Tuning an antibody against a putative NADH dehydrogenase-like protein

The target, a putative NADH dehydrogenase-like protein from Candidatus Promineifilum, or possibly one domain of it: MNGPNYLERAETILAQWLGELTRPQANRINVAIEAADLLPAIHALVDARWGYLAAITGLDPGEATGALWVLYHFAEGAAVVTLQVTVPREQPVVPTIRDLIPLAGIYEQELGEVLGVGISGAPVGGRLFLPDDWPDDVYPLRKEFQPA

The starting antibody Fv, with heavy and light variable domains: VH: QVQLVQSGAEVKKPGSSVKVSCKASGGTFSFGYLSWVRQAPGQGLEWMGWINLVFGYPNYAQKFQGRVIITADESSNTAYMELNSLKSEDTAVYYCAKPLEIQNDDGTITYLFPPGIWGQGTMVTVSS VL: DIVLTQTPLSLPVSLGDQASISCRSSQSLLTSTGNSYLHWYLQKPGQSPKLLIYKASNRASGVPDRFSGSGSGTDFTLKISRVEAEDLGVYFCSQTTRGFPFTFGAGTKLELK

Modelled complex:
């Protein structure tokens, strides 16, 4: 049974930001994208009505890499497009996408609280996930974190 | 190893059109992209656009938008580039080219978008 | 559009010489993952371009180890440690950084003295 051409549509929409493309599964593509291109790329997906934002996840690949990864997962049917942004571990910042996708604000706040990723252009607010007395600058999803 | 074989040289008059073909052989097409690049005599290379070979979705450099049509025939593993309203400055060798494909240790393939495999080129001469 | 400026435009050599070709980009080609999407091609007379180096320093399959690439950001160099007759031709740098169009340098002709 032939499904819709969702991935090929996404590739066409994102074509100008492709430096390289990897297909980990037949229904998935991962696109490495620069933080400066994130808003234009998401704007293009939204304008084309390609899928919906299913999640934003943060990943610490380890201190030796000097980086953190922020993954923006978009889904259409069974197809998944992941935009991977790599940010410096010491000053990890991505732009807010909440003006394009209001639900993203919740995911973005989680990144800031648990991984220490800064969200430029986002309002400053109270915590949603960690307790109010949690120490500043202690991020439980980073590899160096050790519970007391 | 995939090879790209292009159609033969053409001589055209200003104002006419040319359609150059590029056939892939010697391998299996997977989902892939094909670029068109031209080279005027004694000059450098100029990227014109590309197409996804499976689904026929082209993207064009803005310079050529409105004059170039890039298409593909999945069943024959052949892509086409048509350039309309030819001028003398369109005299060039026209190349098709595929991205570099790198097989990763886990069996997946990474496509790098510098052209890695080039056709032999098609000379198009525009003269009155 | 990103402009790539190659120097020299012509490089006369004797066989066995070391050769060095420069490519300068009008804007940084460095990405956040540390890659620079700058590539090198050789075009021999009457032939199509052949990819030599991708992402600044990675040798394409089948390319002899006398070819090496270096550089990051805006300044890149291709070196040939011992020029052989089969190395004569025109060398182009190219970039595939962020968006269209992909662009090429004007070329450096490597030729016998």
């Amino acid at each position: 049974m032939n499904g819709p051409n969702y991935l090929e549509r996404a590739e066409t929409i994102l074509a100008q930001w492709l430096g390289e493309l990897t297909r980990p599964q037949a229904n998935r593509i991962n696109v490495a994208i620069e933080a400066a291109d994130l808003l234009p790329a998401i704007h293009a997906l939204v304008d084309a009505r390609w899928g919906y934002l299913a999640a934003i996840t943060g990943l610490d690949p380890g201190e030796a890499t000097g980086a953190l990864w922020v993954l923006y997962h978009f889904a259409e049917g069974a197809a998944v497009v992941t935009l991977q942004v790599t940010v410096p571990r010491e000053q990890p910042v991505v732009p807010t996408i909440r003006d394009l996708i209001p639900l993203a604000g919740i995911y973005e706040q989680e990144l800031g609280e648990v991984l220490g990723v800064g969200i430029s252009g986002a309002p400053v607010g109270g915590r949603l996930f960690l307790p109010d007395d949690w120490p500043d600058d202690v991020y439980p999803l980073r590899k160096e974190f050790q519970p007391a | 190893q995939v090879q790209l074989v292009q159609s033969g040289a053409e001589v055209k008059k200003p104002g006419s059109s040319v359609k150059v073909s590029c056939k892939a052989s010697g391998g299996t097409f997977s989902f892939g992209y094909l670029s068109w690049v031209r080279q005027a005599p004694g000059q450098g290379l100029e990227w014109m656009g590309w197409i996804n070979l499976v689904f026929g979705y082209p993207n064009y450099a803005q310079k050529f938008q409105g004059r170039v049509i890039i298409t593909a025939d999945e069943s024959s593993n052949t892509a086409y580039m048509e350039l309309n309203s030819l001028k003398s400055e369109d005299t060039a060798v026209y190349y098709c080219a595929k991205p570099l494909e790198i097989q990763n240790d886990d069996g997946t393939i990474t496509y790098l978008f510098p052209p890695g495999i080039w056709g032999q080129g098609t000379m198009v001469t525009v003269s009155s | 559009d990103i402009v790539l400026t190659q120097t020299p435009l012509s490089l006369p050599v004797s066989l066995g010489d070391q050769a060095s070709i420069s490519c300068r980009s009008s804007q940084s080609l460095l990405t956040s993952t540390g890659n620079s999407y700058l590539h090198w091609y050789l075009q021999k007379p009457g032939q199509s371009p052949k990819l030599l180096i991708y992402k600044a320093s990675n040798r394409a399959s089948g390319v002899p180890d006398r070819f090496s690439g270096s550089g990051s950001g805006t300044d890149f160099t291709l070196k040939i440690s011992r020029v052989e007759a089969e190395d004569l031709g025109v060398y182009f740098c190219s970039q595939t950084t962020r968006g269209f169009p992909f662009t090429f340098g004007a070329g450096t002709k490597l030729e016998l003295k």

The site takes in a helix running through L7 to W17, the turn at L18 and G19, a strand from E20 to R23, and nearby residues such as I29, E34, D37 and T86. Antibody residues are marked heavy or light and numbered sequentially along each chain, and unmarked residues belong to the target. Every structure here, and every gain, loss or tie, is a computational estimate rather than a measurement. Each step is compared with the reference, the best design so far.

What does light T96→S do in CDR-L3? The starting design has no reliable placement, so the threonine's contacts are unknown. The variant outperforms it in silico and becomes the reference. The serine only grazes L18 and G19, so dropping a methyl group may help the loop settle, though the contacts give little explanation.

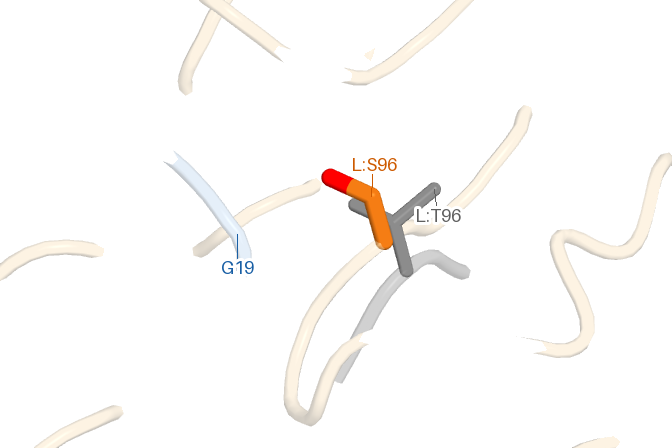
Light T96→S near target G19, with the old side chain in gray, the new one in orange and target residues in blue. The close-ups each come from a single predicted structure, whose polar contacts are dashed; a bond that most other predictions lack is treated as absent in the text.

What about heavy F113→Y? This CDR-H3 ring rests against L18 through L21, while its backbone hydrogen-bonds to G19. The mutation outperforms by a wide margin in silico and is kept. Tyrosine preserves those contacts and adds a hydrogen bond to E11, while heavy F31 gains contact with L7, E8 and I29. Heavy Y33 loses its bonds to the helix backbone, but the new hydroxyl probably more than compensates by tying the loop to an acidic side chain.

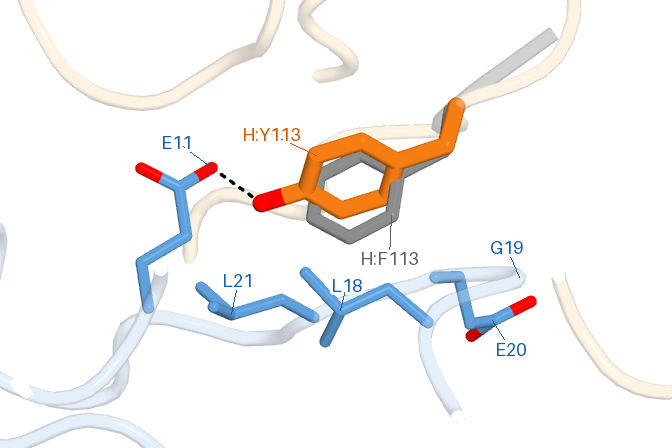
Heavy F113→Y with target E11 and L18 through L21.

How does heavy Y113→F fare alongside light S96→W and light F100→D? The tyrosine bonds to E11, the serine brushes G19, and the phenylalanine lies on A15 and Q16. In silico the trio underperforms badly and cannot be placed with confidence. It gives up the useful hydroxyl, and added bulk or charge in CDR-L3 may compound the loss.

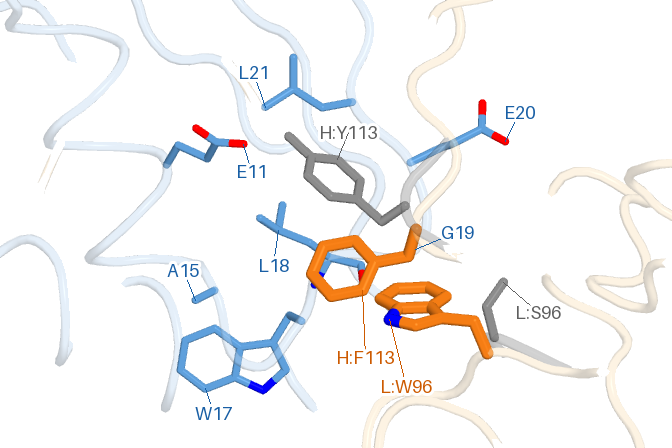
Heavy Y113→F and light S96→W, overlaid on the reference pose, with target E11, A15 and W17 through L21.

What comes of heavy I109→W, light S32→E and light Y37→S? Heavy I109 pairs backbones with R23, light S32 hydrogen-bonds to E34 and T86, and light Y37 bonds to E20. The variant heavily underperforms in silico, with no dependable binding geometry. A glutamate facing E34 could be repelled, although any of the mutations might be responsible.

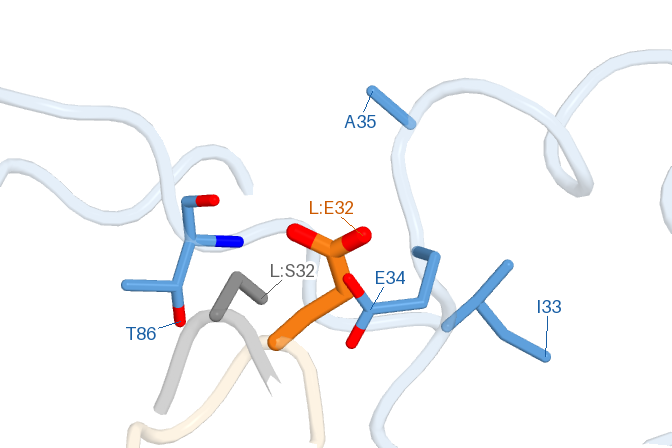
Light S32→E, overlaid on the reference pose, with target I33, E34, A35 and T86.

Suppose we make heavy F31→E, heavy F55→Q and light Y37→K? Heavy F31 nestles among L7, E8, E11, L21, R23 and I29, heavy F55 covers N5, E8, R9 and T12, and light Y37 holds E20. This underperforms sharply in silico, leaving the complex uncertain. Replacing aromatic rings with polar groups plausibly strips away too much packing.

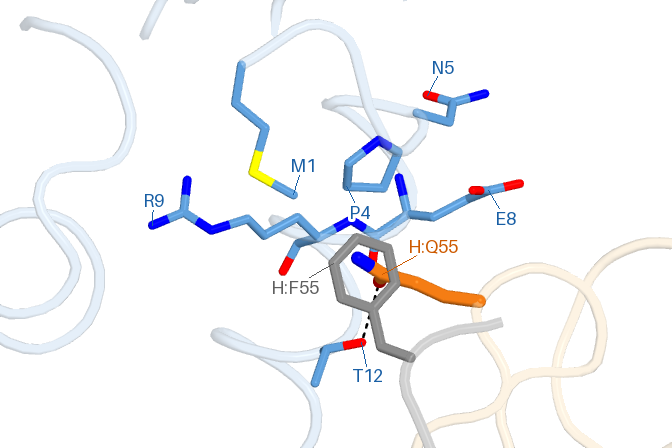
Heavy F55→Q with target M1, P4, N5, E8, R9 and T12.

And heavy F31→V with light T31→F and light G99→R? Heavy F31 spans helix and strand, whereas light T31 skims E34 and light G99 skims Q16 through G19. The set greatly underperforms in silico, and no trustworthy arrangement emerges. Valine may be too short to span the gap, or the larger light-chain residues may crowd the surface.

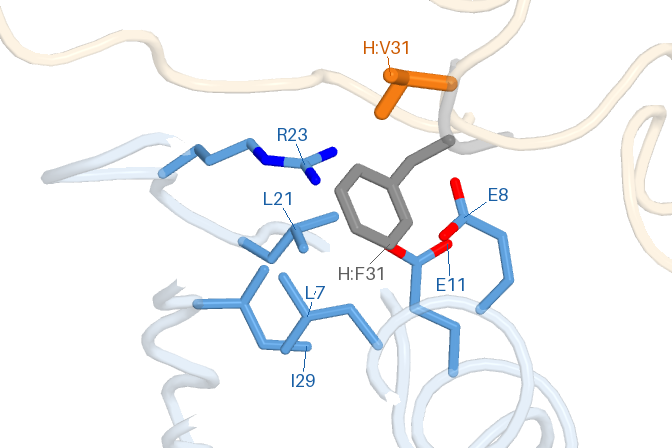
Heavy F31→V with target L7, E8, E11, L21, R23 and I29.

Where do heavy Y111→K, heavy Y113→H and light T33→A lead? Heavy Y111 lies against L21 and R23, with a backbone bond to L21. Heavy Y113 links E11 to G19, and light T33 hardly meets A32 and T86. The result underperforms by a long way in silico. Lysine keeps the backbone bond but leaves R23, and histidine retains only L18. Losing the links to E11 and G19 is a likely contributor.

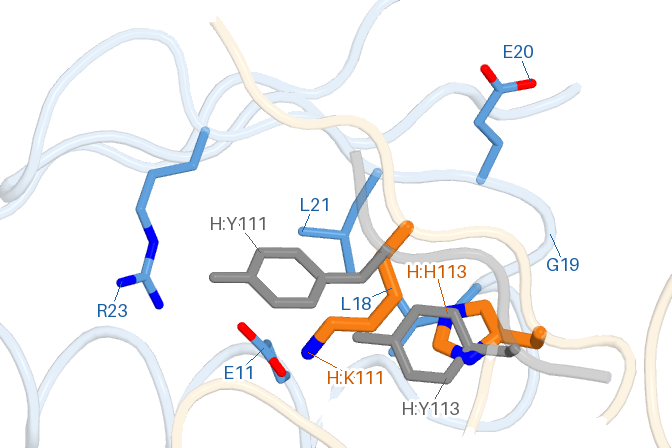
Heavy Y113→H and heavy Y111→K with target E11, L18 through L21, and R23.

What happens with heavy Y111→F alone? Only the hydroxyl goes from the ring that meets L21 and R23. The design underperforms severely in silico. Phenylalanine makes the same contacts, and although heavy N52 lets go of E11 and T12, new bonds form elsewhere. The contacts do not explain so large a drop.

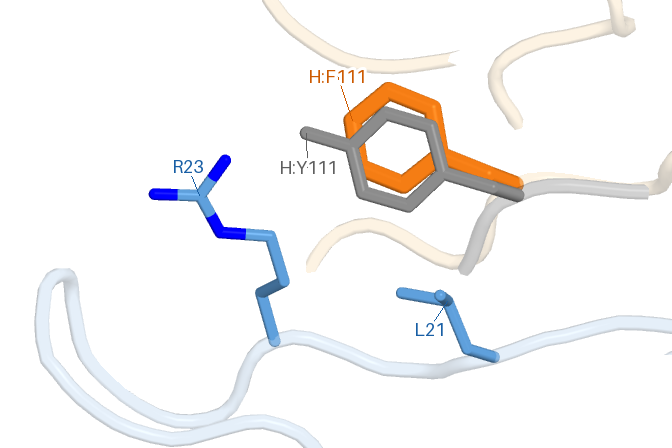
Heavy Y111→F with target L21 and R23.

How about light T33→A by itself? The threonine sits at the fringe, near A32 and T86. The variant roughly ties in silico, so the reference stays. Alanine still grazes T86, suggesting that this side chain matters little and that the heavy-chain mutations drove the earlier loss in its company.

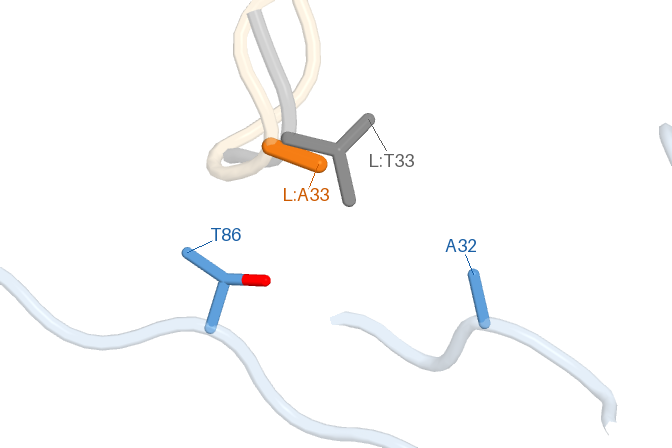
Light T33→A with target A32 and T86.

What if heavy F31→S, heavy Y111→I and heavy Y113→F arrive together? The old rings respectively reach L7 and I29, cover L21 and R23, and bond to E11. In silico this combination underperforms steeply. Serine scarcely reaches E8 and R23, isoleucine keeps the backbone bond to L21, and phenylalanine cannot hydrogen-bond to E11. The missing hydroxyl probably costs again, perhaps along with the packing of heavy F31.

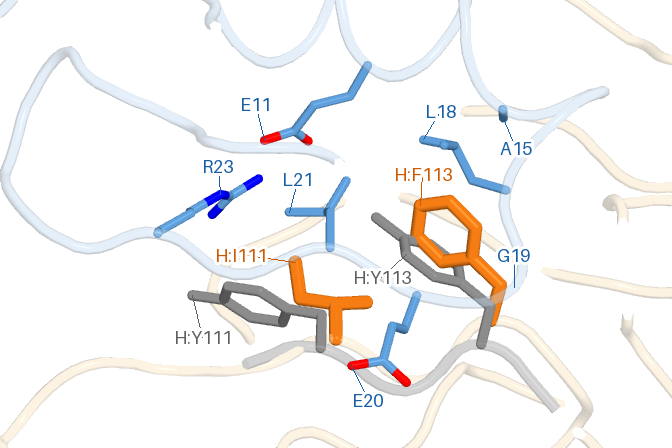
Heavy Y113→F and heavy Y111→I with target E11, A15, L18 through L21, and R23.

What does heavy F55→W change? This CDR-H2 residue leans on N5, E8, R9 and T12. The two designs come out about level in silico, and the phenylalanine stays. Tryptophan keeps N5, E8 and R9 but not T12, so extra ring area seems to buy nothing.

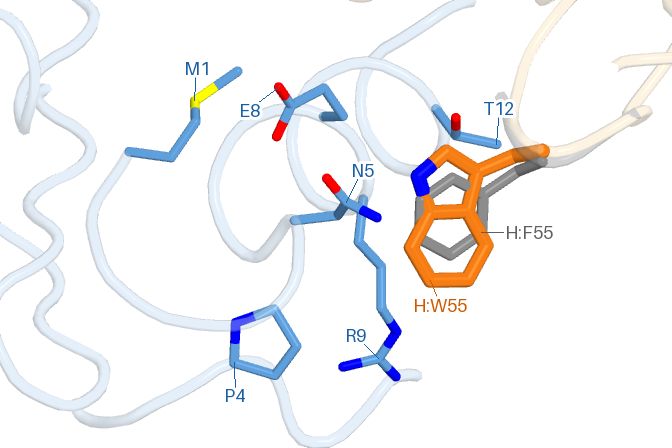
Heavy F55→W with target M1, P4, N5, E8, R9 and T12.

How do heavy Y33→E, heavy Y113→F and light T33→S combine? Heavy Y33 lies along E11, T12 and A15, heavy Y113 bonds to E11, and light T33 is marginal, near A32 and T86. They plainly underperform in silico. The new glutamate sits close to the like-charged E11, which also loses its tyrosine partner. Both effects could hurt, but this step cannot separate them.

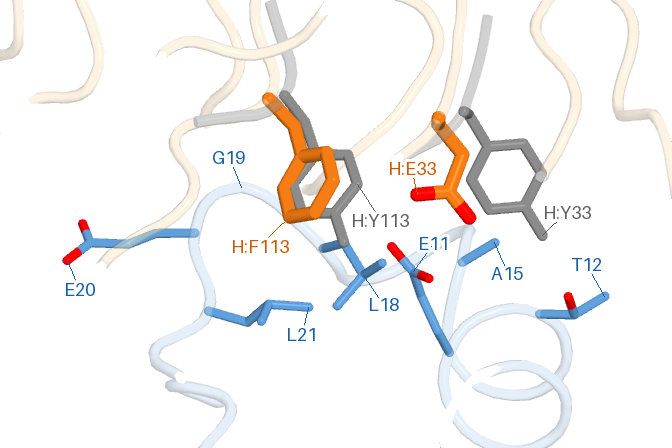
Heavy Y113→F and heavy Y33→E with target E11, T12, A15 and L18 through L21.

What follows from light Y37→N? The CDR-L1 tyrosine both presses against E20 and hydrogen-bonds to it. This single mutation underperforms drastically in silico, and the placement becomes unreliable. Asparagine can donate a hydrogen bond too, but it presumably lacks the reach and flat surface of the ring.

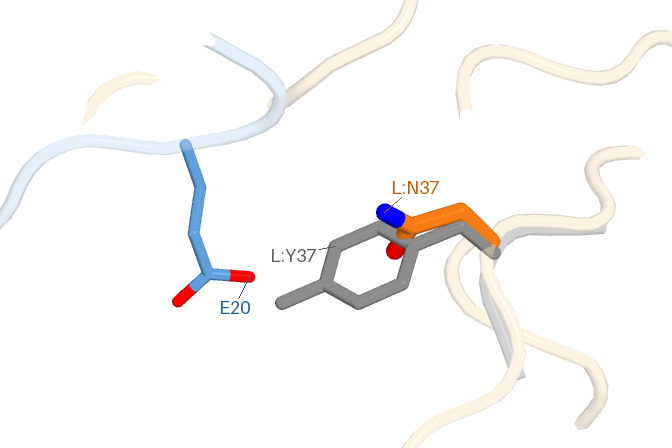
Light Y37→N, overlaid on the reference pose, with target E20.

What is the effect of light R98→D? The arginine forms a salt bridge with D37. Reversing the charge underperforms by a large margin in silico, with no convincing complex. The likely reason is that an attraction becomes a repulsion on an acidic patch.

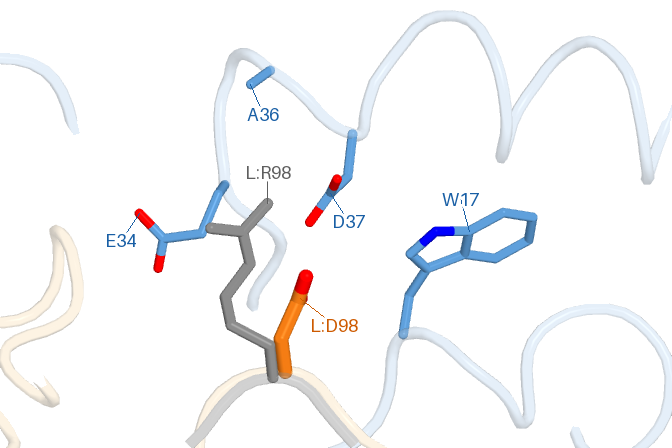
Light R98→D with target W17, E34, A36 and D37.

What about heavy F31→Y, heavy N52→H and heavy Y113→K? All of the original residues meet E11, heavy F31 by packing and the others through hydrogen bonds. The variant strongly underperforms in silico, and its position is left in doubt. Lysine could in principle pair with E11, but it lacks a ring to lay over the turn. The blame may be shared.

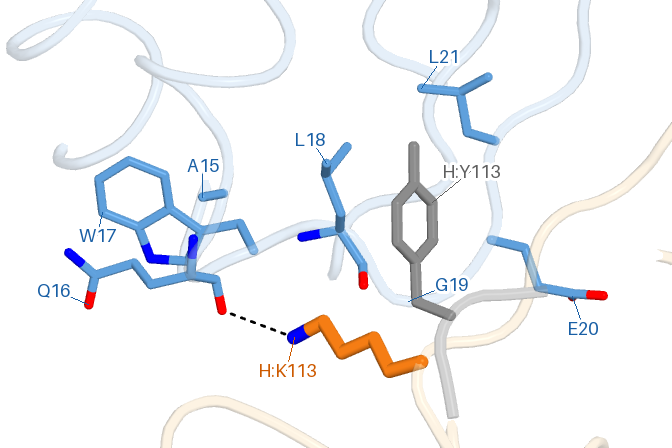
Heavy Y113→K with target A15 through L21.

How do heavy F55→L, heavy Y111→I and light T97→L turn out? The rings cover the start of the helix and the strand at L21 and R23, while light T97 has no lasting contact. Together they outperform in silico, giving a new reference. Heavy L55 keeps N5, E8 and R9, heavy I111 keeps just the backbone bond to L21, and light L97 brushes L18 and G19. Light G99 gains a backbone bond to L18, and light Y37 reaches G19. A snugger fit at the turn may help, though that same pair of contacts appeared with heavy Y111→F, and no single mutation can be credited.

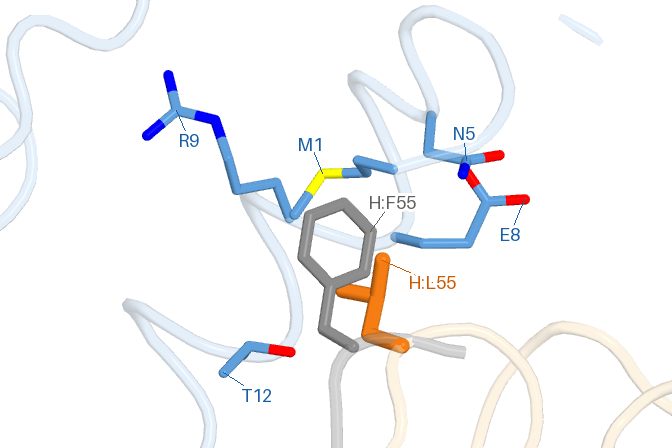
Heavy F55→L with target M1, N5, E8, R9 and T12.

What do light S36→N, light Y37→F and light G99→L bring? Light S36 has no stable partner, light Y37 touches G19 and bonds to E20, and light G99 pairs backbones with L18. The set clearly underperforms in silico. Phenylalanine keeps the packing without the hydrogen bond, leucine trades the backbone bond for packing on L18, and heavy Y113 loses its bond to G19. The extra nonpolar contact apparently fails to repay those losses.

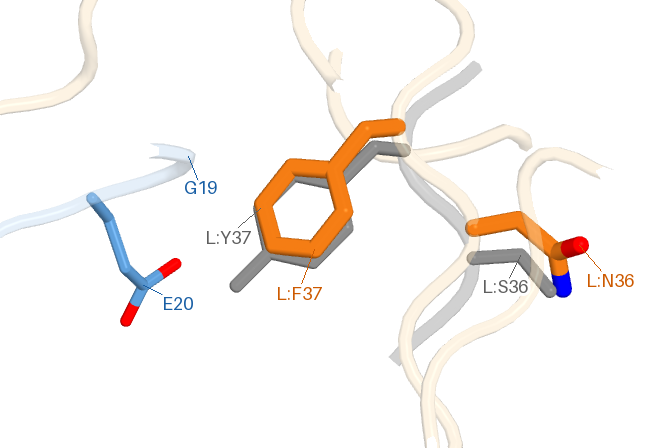
Light Y37→F and light S36→N with target G19 and E20.

The best design overall carries heavy F55→L, heavy Y111→I, heavy F113→Y, light T96→S and light T97→L. It far outperforms the start in silico and has a confidently predicted interface.

Its sequence: VH: QVQLVQSGAEVKKPGSSVKVSCKASGGTFSFGYLSWVRQAPGQGLEWMGWINLVLGYPNYAQKFQGRVIITADESSNTAYMELNSLKSEDTAVYYCAKPLEIQNDDGTITILYPPGIWGQGTMVTVSS VL: DIVLTQTPLSLPVSLGDQASISCRSSQSLLTSTGNSYLHWYLQKPGQSPKLLIYKASNRASGVPDRFSGSGSGTDFTLKISRVEAEDLGVYFCSQSLRGFPFTFGAGTKLELK

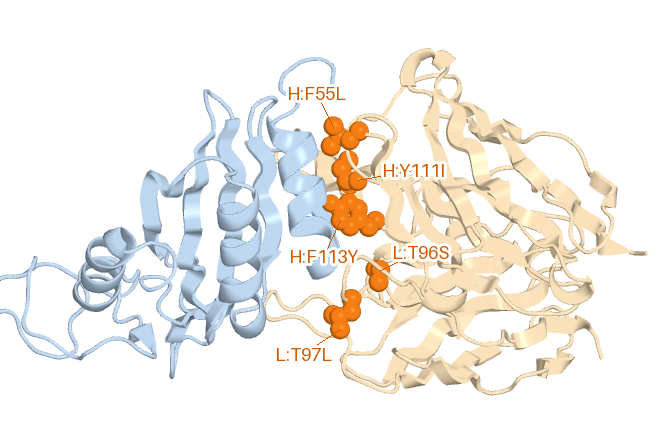
The whole final complex, with the target in pale blue, the antibody in pale orange and the side chains that differ from the start as orange spheres.

For this target, the predictions favor hydrogen-bond donors and positive charges aimed at its acidic residues. The firmest evidence is for tyrosine at heavy 113, facing E11, tyrosine at light 37, facing E20, and arginine at light 98, facing D37. In the final model, light K55 adds a salt bridge to E20 and light S32 bonds to E34. Backbone bonds from heavy I109, I111 and Y113 and from light G99 follow the target's edge from R23 back to L18.

The predictions also favor keeping rings at heavy 31 and 33 against the helix, though these were only changed in combinations. Heavy 55 accepts several sizable hydrophobic side chains, and light 33 tolerates alanine. Heavy 111 is less predictable, faring poorly as phenylalanine yet appearing as isoleucine in the best design. The computed results argue against placing acids opposite E11, E34 or D37, and against shrinking the tyrosines that reach E11 and E20 or removing their hydroxyls.